Biochemist: The target is a polymerase nucleotidyl transferase domain-containing protein from Actinomycetes.

Target sequence: MHEVVESKRHEVELLCRELSVRRLDVFGSAVGDAFDAESSDLDVLVEFGEAAGVDYFDHYFSLKEGLERIFGRSVDVVTVSSIKNPYFKKDVMRTREALYAA

Starting minibinder: SRYKRYEEIAEFMLRLLDRIQDAVDEGKSREEVYREADRALEEVAEKFPDLSSGDDYARYVAAFQRRVEKLLQ

Predicted starting complex, target first:
Amino acid sequence: MHEVVESKRHEVELLCRELSVRRLDVFGSAVGDAFDAESSDLDVLVEFGEAAGVDYFDHYFSLKEGLERIFGRSVDVVTVSSIKNPYFKKDVMRTREALYAA
Amino acid sequence: SRYKRYEEIAEFMLRLLDRIQDAVDEGKSREEVYREADRALEEVAEKFPDLSSGDDYARYVAAFQRRVEKLLQ
Repeated sequence: MHEVVESKRHEVELLCRELSVRRLDVFGSAVGDAFDAESSDLDVLVEFGEAAGVDYFDHYFSLKEGLERIFGRSVDVVTVSSIKNPYFKKDVMRTREALYAA
Repeated sequence: SRYKRYEEIAEFMLRLLDRIQDAVDEGKSREEVYREADRALEEVAEKFPDLSSGDDYARYVAAFQRRVEKLLQ
């Protein structure tokens, strides 16, 4: 996990608790050699807990905006259930590194 | 489960919001975007009829509309 991401773990933890996130992982370039600290988008995989309930849709965007504020860059938020492509899913699950787990 | 239903509804609405974003990117008028957003909300009610008769529907509608407004800013 790139140090730019790791250095923000505490702030991410506070946000995730506020938004009923069960688990948040980084994947893609942020866990590999290709991450550019100046320009790379951040890819995250999220699973919300049952407490999100009807607020799930709002929490999705609150999470995205909060992470963008924390990291100062665009953040692509992917939910586990939204992944339909099995090759993409395999790659995500292979490369993911936990940033938060409740 | 109840959690999976909320996820399913939210994911459907996210796909609809992508469609609204596309309309904005294509330069459609504010009026056209609102019409497409209204149609998207009708699709939500059609796909999840038990949602449309409950208290949760108004919360989903309000959340979706707030995001459409944000796209138009």

Structural biologist: Every structure and binding outcome here is a prediction, not a measurement.

Biochemist: The first round makes F64Y and R67N in the binder's helix 4. What happens?

Structural biologist: The modelled interface deteriorates sharply. Originally, F64 grazes target F57, while R67 lies against target F57 and F61 and forms a salt bridge with E65. Asparagine lacks that reach and charge, but the variant has no reliable pose, and either edit could be responsible. The starting design remains the incumbent.

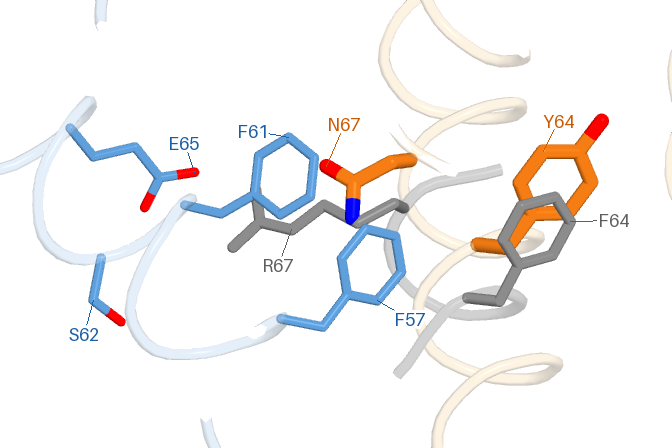
R67N and F64Y near target F57, F61 and E65, with old side chains gray, new ones orange and target residues blue. Here and below, any dashes link polar atoms that lie close in one sampled model; a bond that most other predictions lack is treated as absent in the text.

Biochemist: What about Y3L in helix 1, with Y60F and R67I in helix 4?

Structural biologist: They are predicted to impair binding severely. In the incumbent, Y3 hydrogen-bonds to the target's F48 backbone, and binder Y60 touches target V54. Leucine cannot make that bond, nor isoleucine R67's salt bridge, though the variant's placement is uncertain.

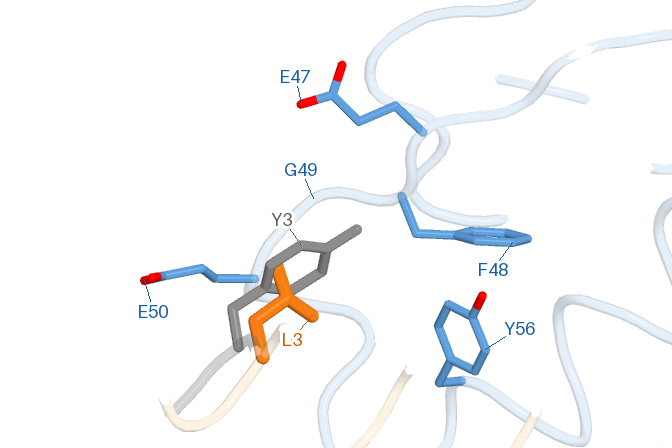
Y3L beside target F48, G49, E50 and Y56.

Biochemist: And E7V with L14Y, both in helix 1?

Structural biologist: The modelled interface deteriorates. E7 originally rests on target Y56, and L14 sits against target F57, Y60 and F61. Tyrosine may crowd those rings, but there is no dependable pose to confirm it.

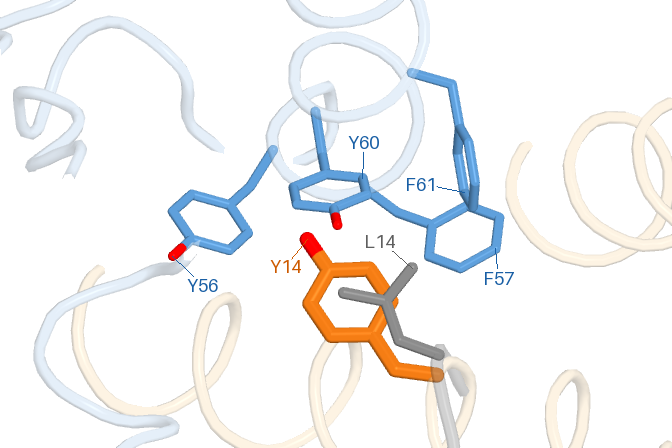
L14Y near target F57, Y60 and F61.

Biochemist: How does Y6Q in helix 1 fare with R67M?

Structural biologist: Predicted binding is greatly impaired, with no convincing pose. The edits remove a ring covering target G53 and V54, and the charge that pairs with target E65. Either loss could matter.

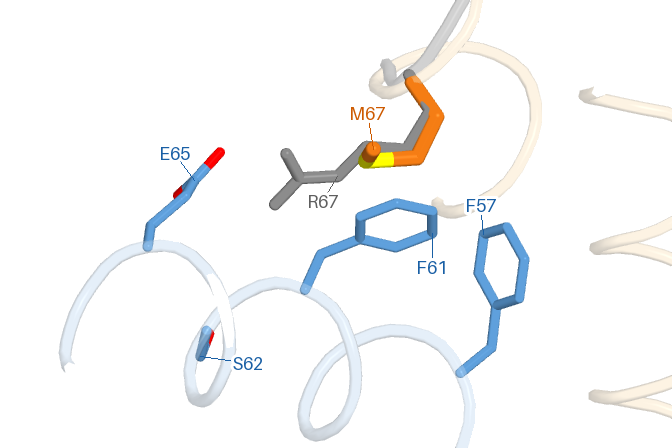
R67M laid onto the incumbent's pose, near target F57, F61 and E65.

Biochemist: Suppose Y3L comes with K70R in helix 4?

Structural biologist: That pair is predicted to impair binding. R70 forms a salt bridge with target E65, which K70 only brushes. L3 keeps target E50 and Y56 but loses G49 and F48, including the backbone hydrogen bond. Neither edit's effect is isolated.

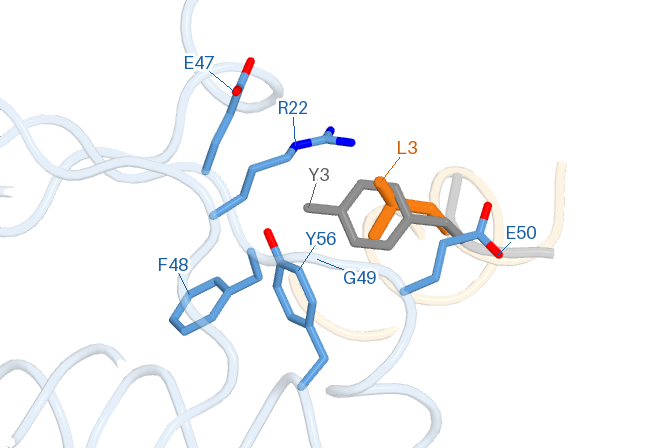
Y3L alongside target F48, E50 and Y56.

Biochemist: What do Y3W and Y60F do?

Structural biologist: Predicted binding is essentially unchanged, so the incumbent stays. W3 gives up the hydrogen bond but spreads onto target A52 and G53. Binder F60 still meets target V54, suggesting that contact needs no hydroxyl.

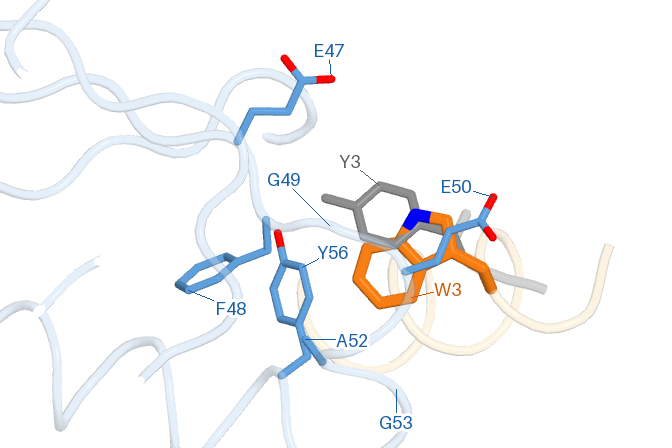
W3 replacing Y3 near target F48, A52, G53 and Y56.

Biochemist: Next come A10V in helix 1, D38E in helix 2, and K70R.

Structural biologist: The modelled interface deteriorates badly, leaving no trustworthy pose. A10 nestles against target Y56 and F57, whereas D38 has no consistent target contact. Branched valine might be too bulky there, although K70R also appears in an earlier setback.

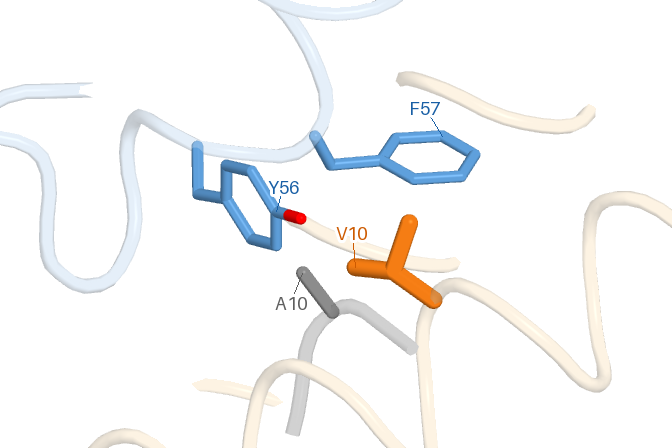
A10V beside target Y56 and F57.

Biochemist: And Y3V alone?

Structural biologist: The modelled interface holds about level, and the edit is not kept. Valine touches only target E50, losing F48, G49 and Y56. Tyrosine's hydrogen bond and broad packing therefore seem dispensable, and their loss is a poor explanation for the Y3L results.

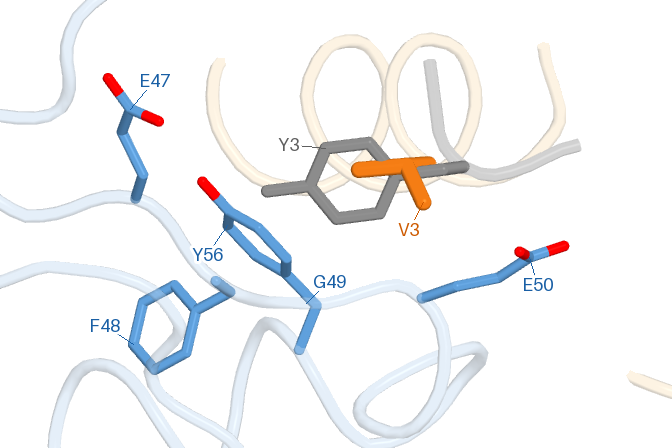
Y3V near target F48, E50 and Y56.

Biochemist: What if E7A accompanies L14Y?

Structural biologist: They are predicted to impair binding heavily. The side chain facing target Y56 shrinks while the one facing the aromatic cluster grows, and no clear pose emerges. Both L14Y variants lose ground, which casts suspicion on tyrosine without isolating it.

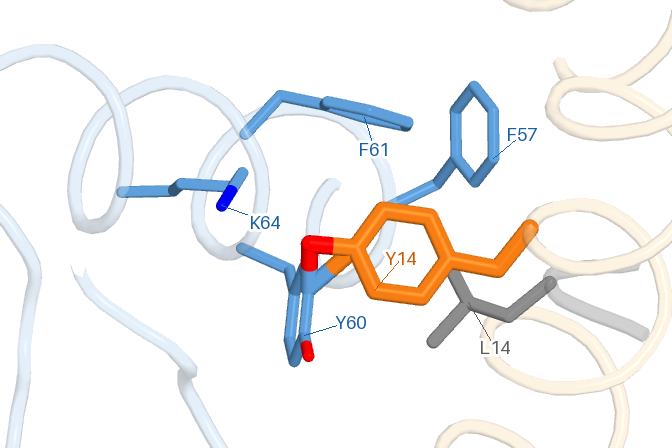
L14Y beside target F57, Y60, F61 and K64.

Biochemist: How about Y3I with R59Y and F64T in helix 4?

Structural biologist: The modelled interface deteriorates greatly. Besides replacing Y3, this changes R59, which leans on target V54, and F64, at the edge of target F57. With the new pose unresolved, the contacts cannot identify a cause.

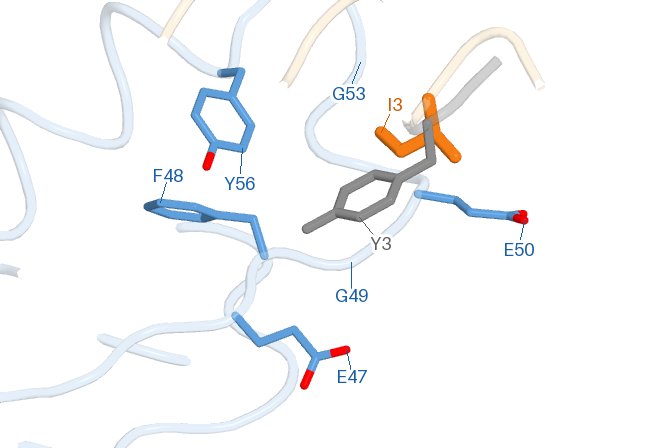
Y3I near target F48, E50 and Y56.

Biochemist: What does L14I do by itself?

Structural biologist: It is predicted to improve binding, and this design becomes the incumbent. Isoleucine meets target F57, Y60 and F61, just as leucine does, so the contacts alone do not explain the gain. Branching nearer the backbone may fit those rings better.

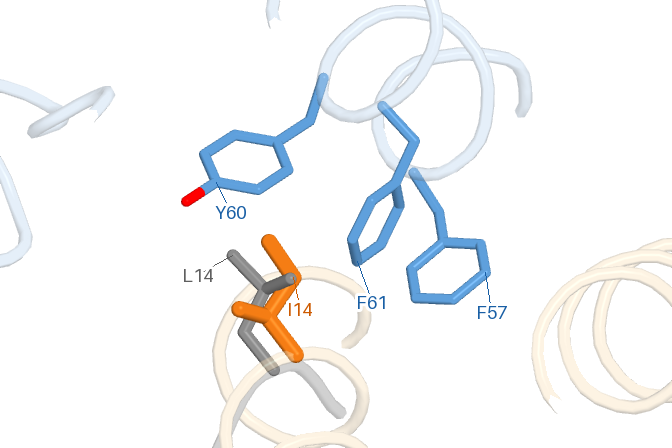
L14I against target F57, Y60 and F61.

Biochemist: On that background, what about E7A and L17F in helix 1?

Structural biologist: The modelled interface improves, and both carry forward. A7 still touches target Y56 but loses the hydrogen bonds E7 makes to Y56 and S81 in the L14I design. F17, like leucine, contacts target F61, perhaps benefiting from packing ring against ring. Elsewhere, binder F64 settles onto target F57, and R67 gains a salt bridge and a backbone hydrogen bond with target D58, while I14 loses target F61. Neither edit earns sole credit.

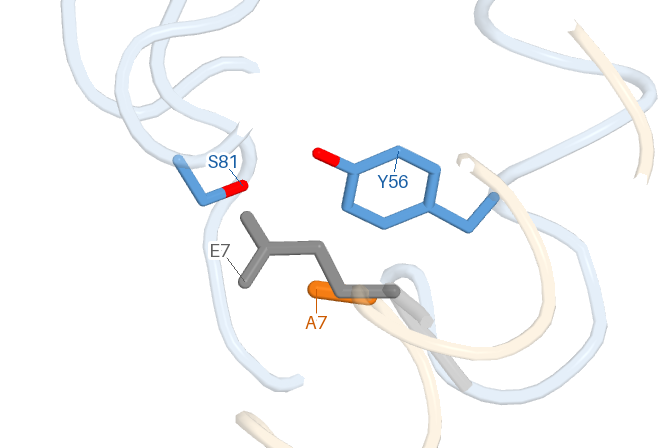
E7A beside target Y56 and S81.

Biochemist: The next round combines A10E and E11P in helix 1 with K70D.

Structural biologist: Predicted binding is severely impaired, with no reliable pose. In the incumbent, E11 hydrogen-bonds to target Y56, T79 and S81, and K70 pairs with target E65. Proline cannot replace those bonds and may distort the helix, aspartate could repel E65, and E10 would put a charge against the target's rings. Any could contribute.

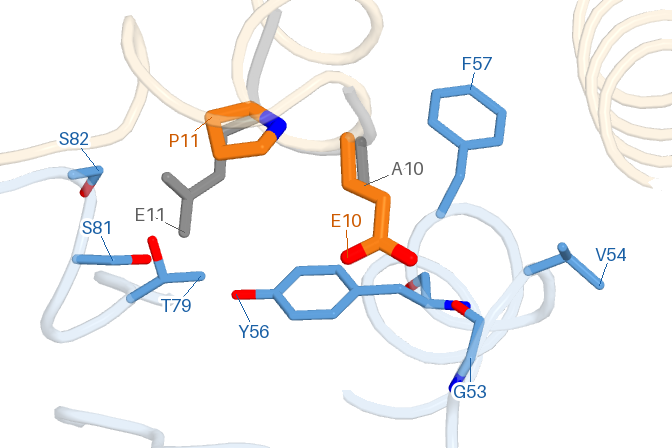
A10E and E11P laid onto the incumbent's pose, near target Y56, F57, T79 and S81.

Biochemist: And R67T alone?

Structural biologist: The modelled interface deteriorates. Threonine still touches target F57 and F61, but loses the salt bridges to D58 and E65 and the hydrogen bonds to S62 and the D58 backbone. This single edit suggests that arginine's long, charged side chain supplies more than packing.

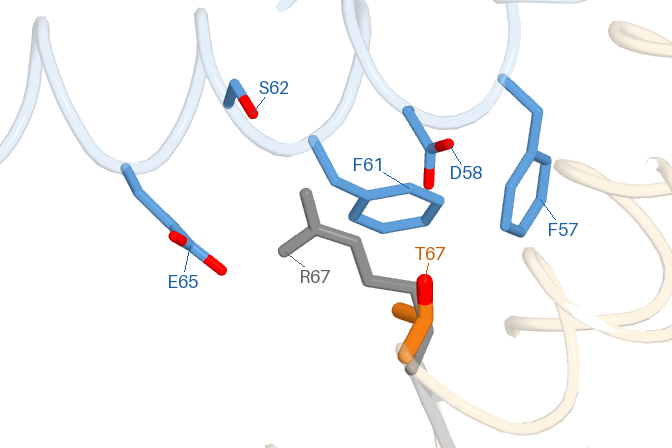
R67T near target D58, F61, S62 and E65.

Biochemist: What follows from Y3H and M13I in helix 1, plus R59N?

Structural biologist: Together they are predicted to impair binding greatly. H3 keeps the bond to the target's F48 backbone but no longer packs against F48 or Y56. I13 retains methionine's contact with target F57, which binder Y60 now also reaches. N59 loses arginine's salt bridge to target D55 and scarcely meets V54, a plausible cost that this round cannot separate from the others.

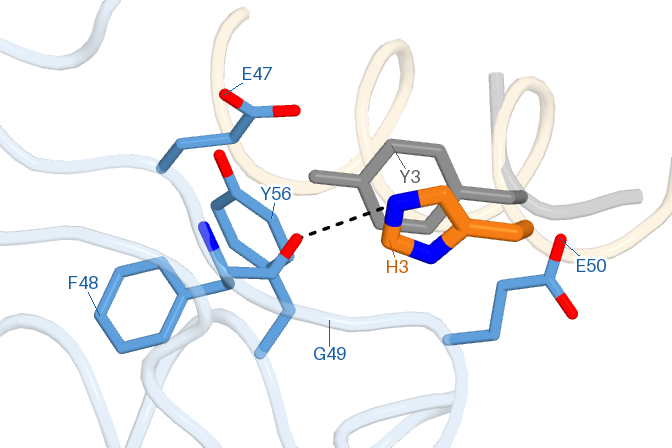
Y3H beside target F48, G49, E50 and Y56.

Biochemist: How do Y6E and R67K fare?

Structural biologist: The modelled interface deteriorates steeply. E6 keeps target G53 but loses V54. K67 preserves the aromatic contacts and the bridge to target E65, but not the bonds to D58 and S62. Although I14 regains target F61, the lost ring, the reduced polar network or both seem to outweigh that.

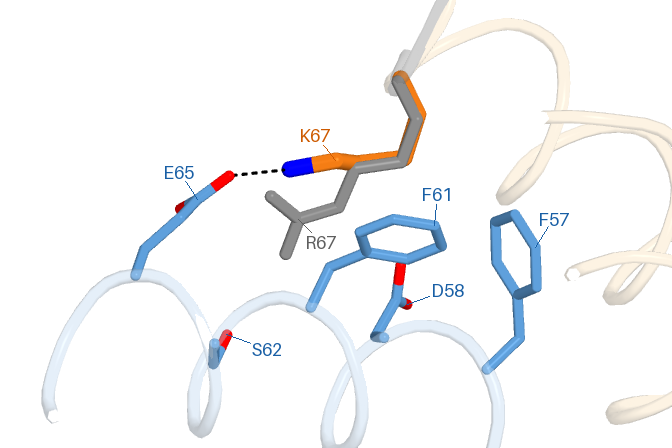
R67K near target D58, S62 and E65.

Biochemist: What about A63L in helix 4?

Structural biologist: Predicted binding stays about the same. Alanine touches target F57, whereas leucine lies against target D58, and binder F17 picks up F57. This looks like an even trade, and the incumbent stands.

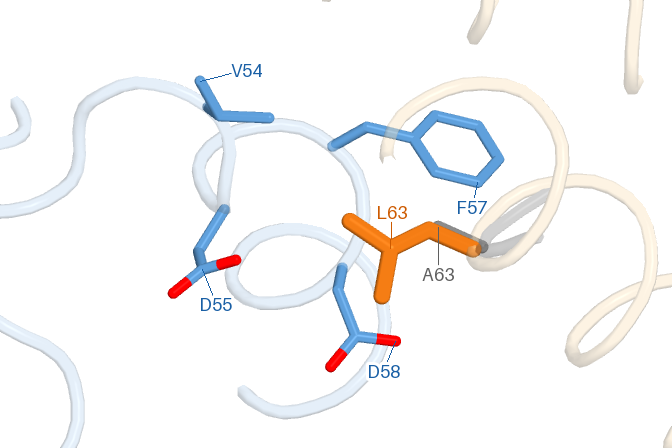
A63L beside target V54, D55, F57 and D58.

Biochemist: And A63L together with Y3A and A10G?

Structural biologist: The modelled interface improves, and all three enter the incumbent. A3 keeps only target E50, and G10 barely reaches target Y56 and F57. L63 now spans target V54, D55 and D58, while binder E11, I14 and F17 gain packing against target T79, F61 and F57, respectively. Smaller residues may let helix 1 settle differently. Since A63L alone is neutral, the gain appears to need at least one of the other edits.

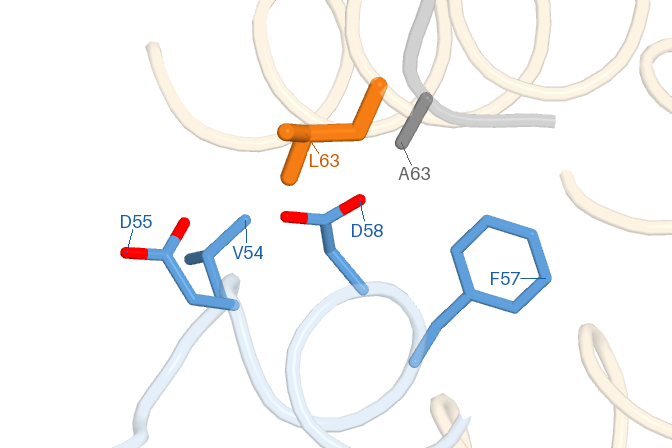
A63L near target V54, D55, F57 and D58.

Biochemist: What happens with A7E, restoring the original glutamate?

Structural biologist: The modelled interface is about as good as before, so A7 stays. Glutamate keeps target Y56 and adds S81, while binder L63 loses target D55. Either residue seems acceptable here.

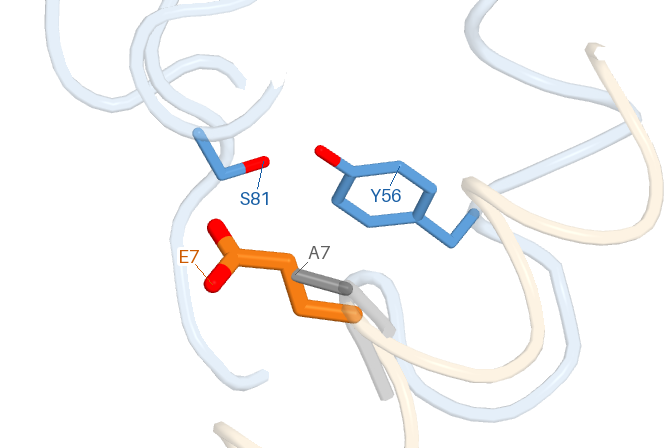
A7E beside target Y56 and S81.

Biochemist: Which design is best overall?

Structural biologist: The incumbent carrying Y3A, E7A, A10G, L14I, L17F and A63L. Its interface is confidently modelled, and it is predicted to bind far better than the start.

Final sequence: SRAKRYAEIGEFMIRLFDRIQDAVDEGKSREEVYREADRALEEVAEKFPDLSSGDDYARYVALFQRRVEKLLQ

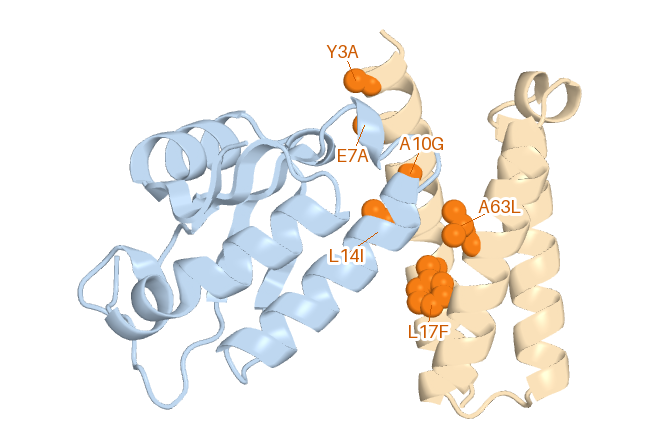
The final complex, with the target pale blue, the binder pale orange and side chains that differ from the start as orange spheres.

Biochemist: So what does this target want from a binder?

Structural biologist: The predictions favor hydrophobic side chains from helices 1 and 4 around the target's F57, Y60 and F61, supplied by binder M13, I14, F17 and F64. Isoleucine at 14 is the one gain traced to a single edit. Binder Y6, Y60 and L63 cover target V54, with L63 favored alongside small residues at 3 and 10.

Around that core, they favor binder E11 hydrogen-bonding to target Y56, T79 and S81, and positive side chains facing the target's acids: R59 to D55, R66 to D58, K70 to E65, and R67 to both D58 and E65. Arginine at 67 has the best support, since every variant replacing it fares worse.

Binder positions 3 and 7 tolerate some variety. The predictions disfavor tyrosine at 14, larger residues at 10, proline at 11, an acid at 70, and losing Y6 or R59, though each of those warnings comes from combined edits.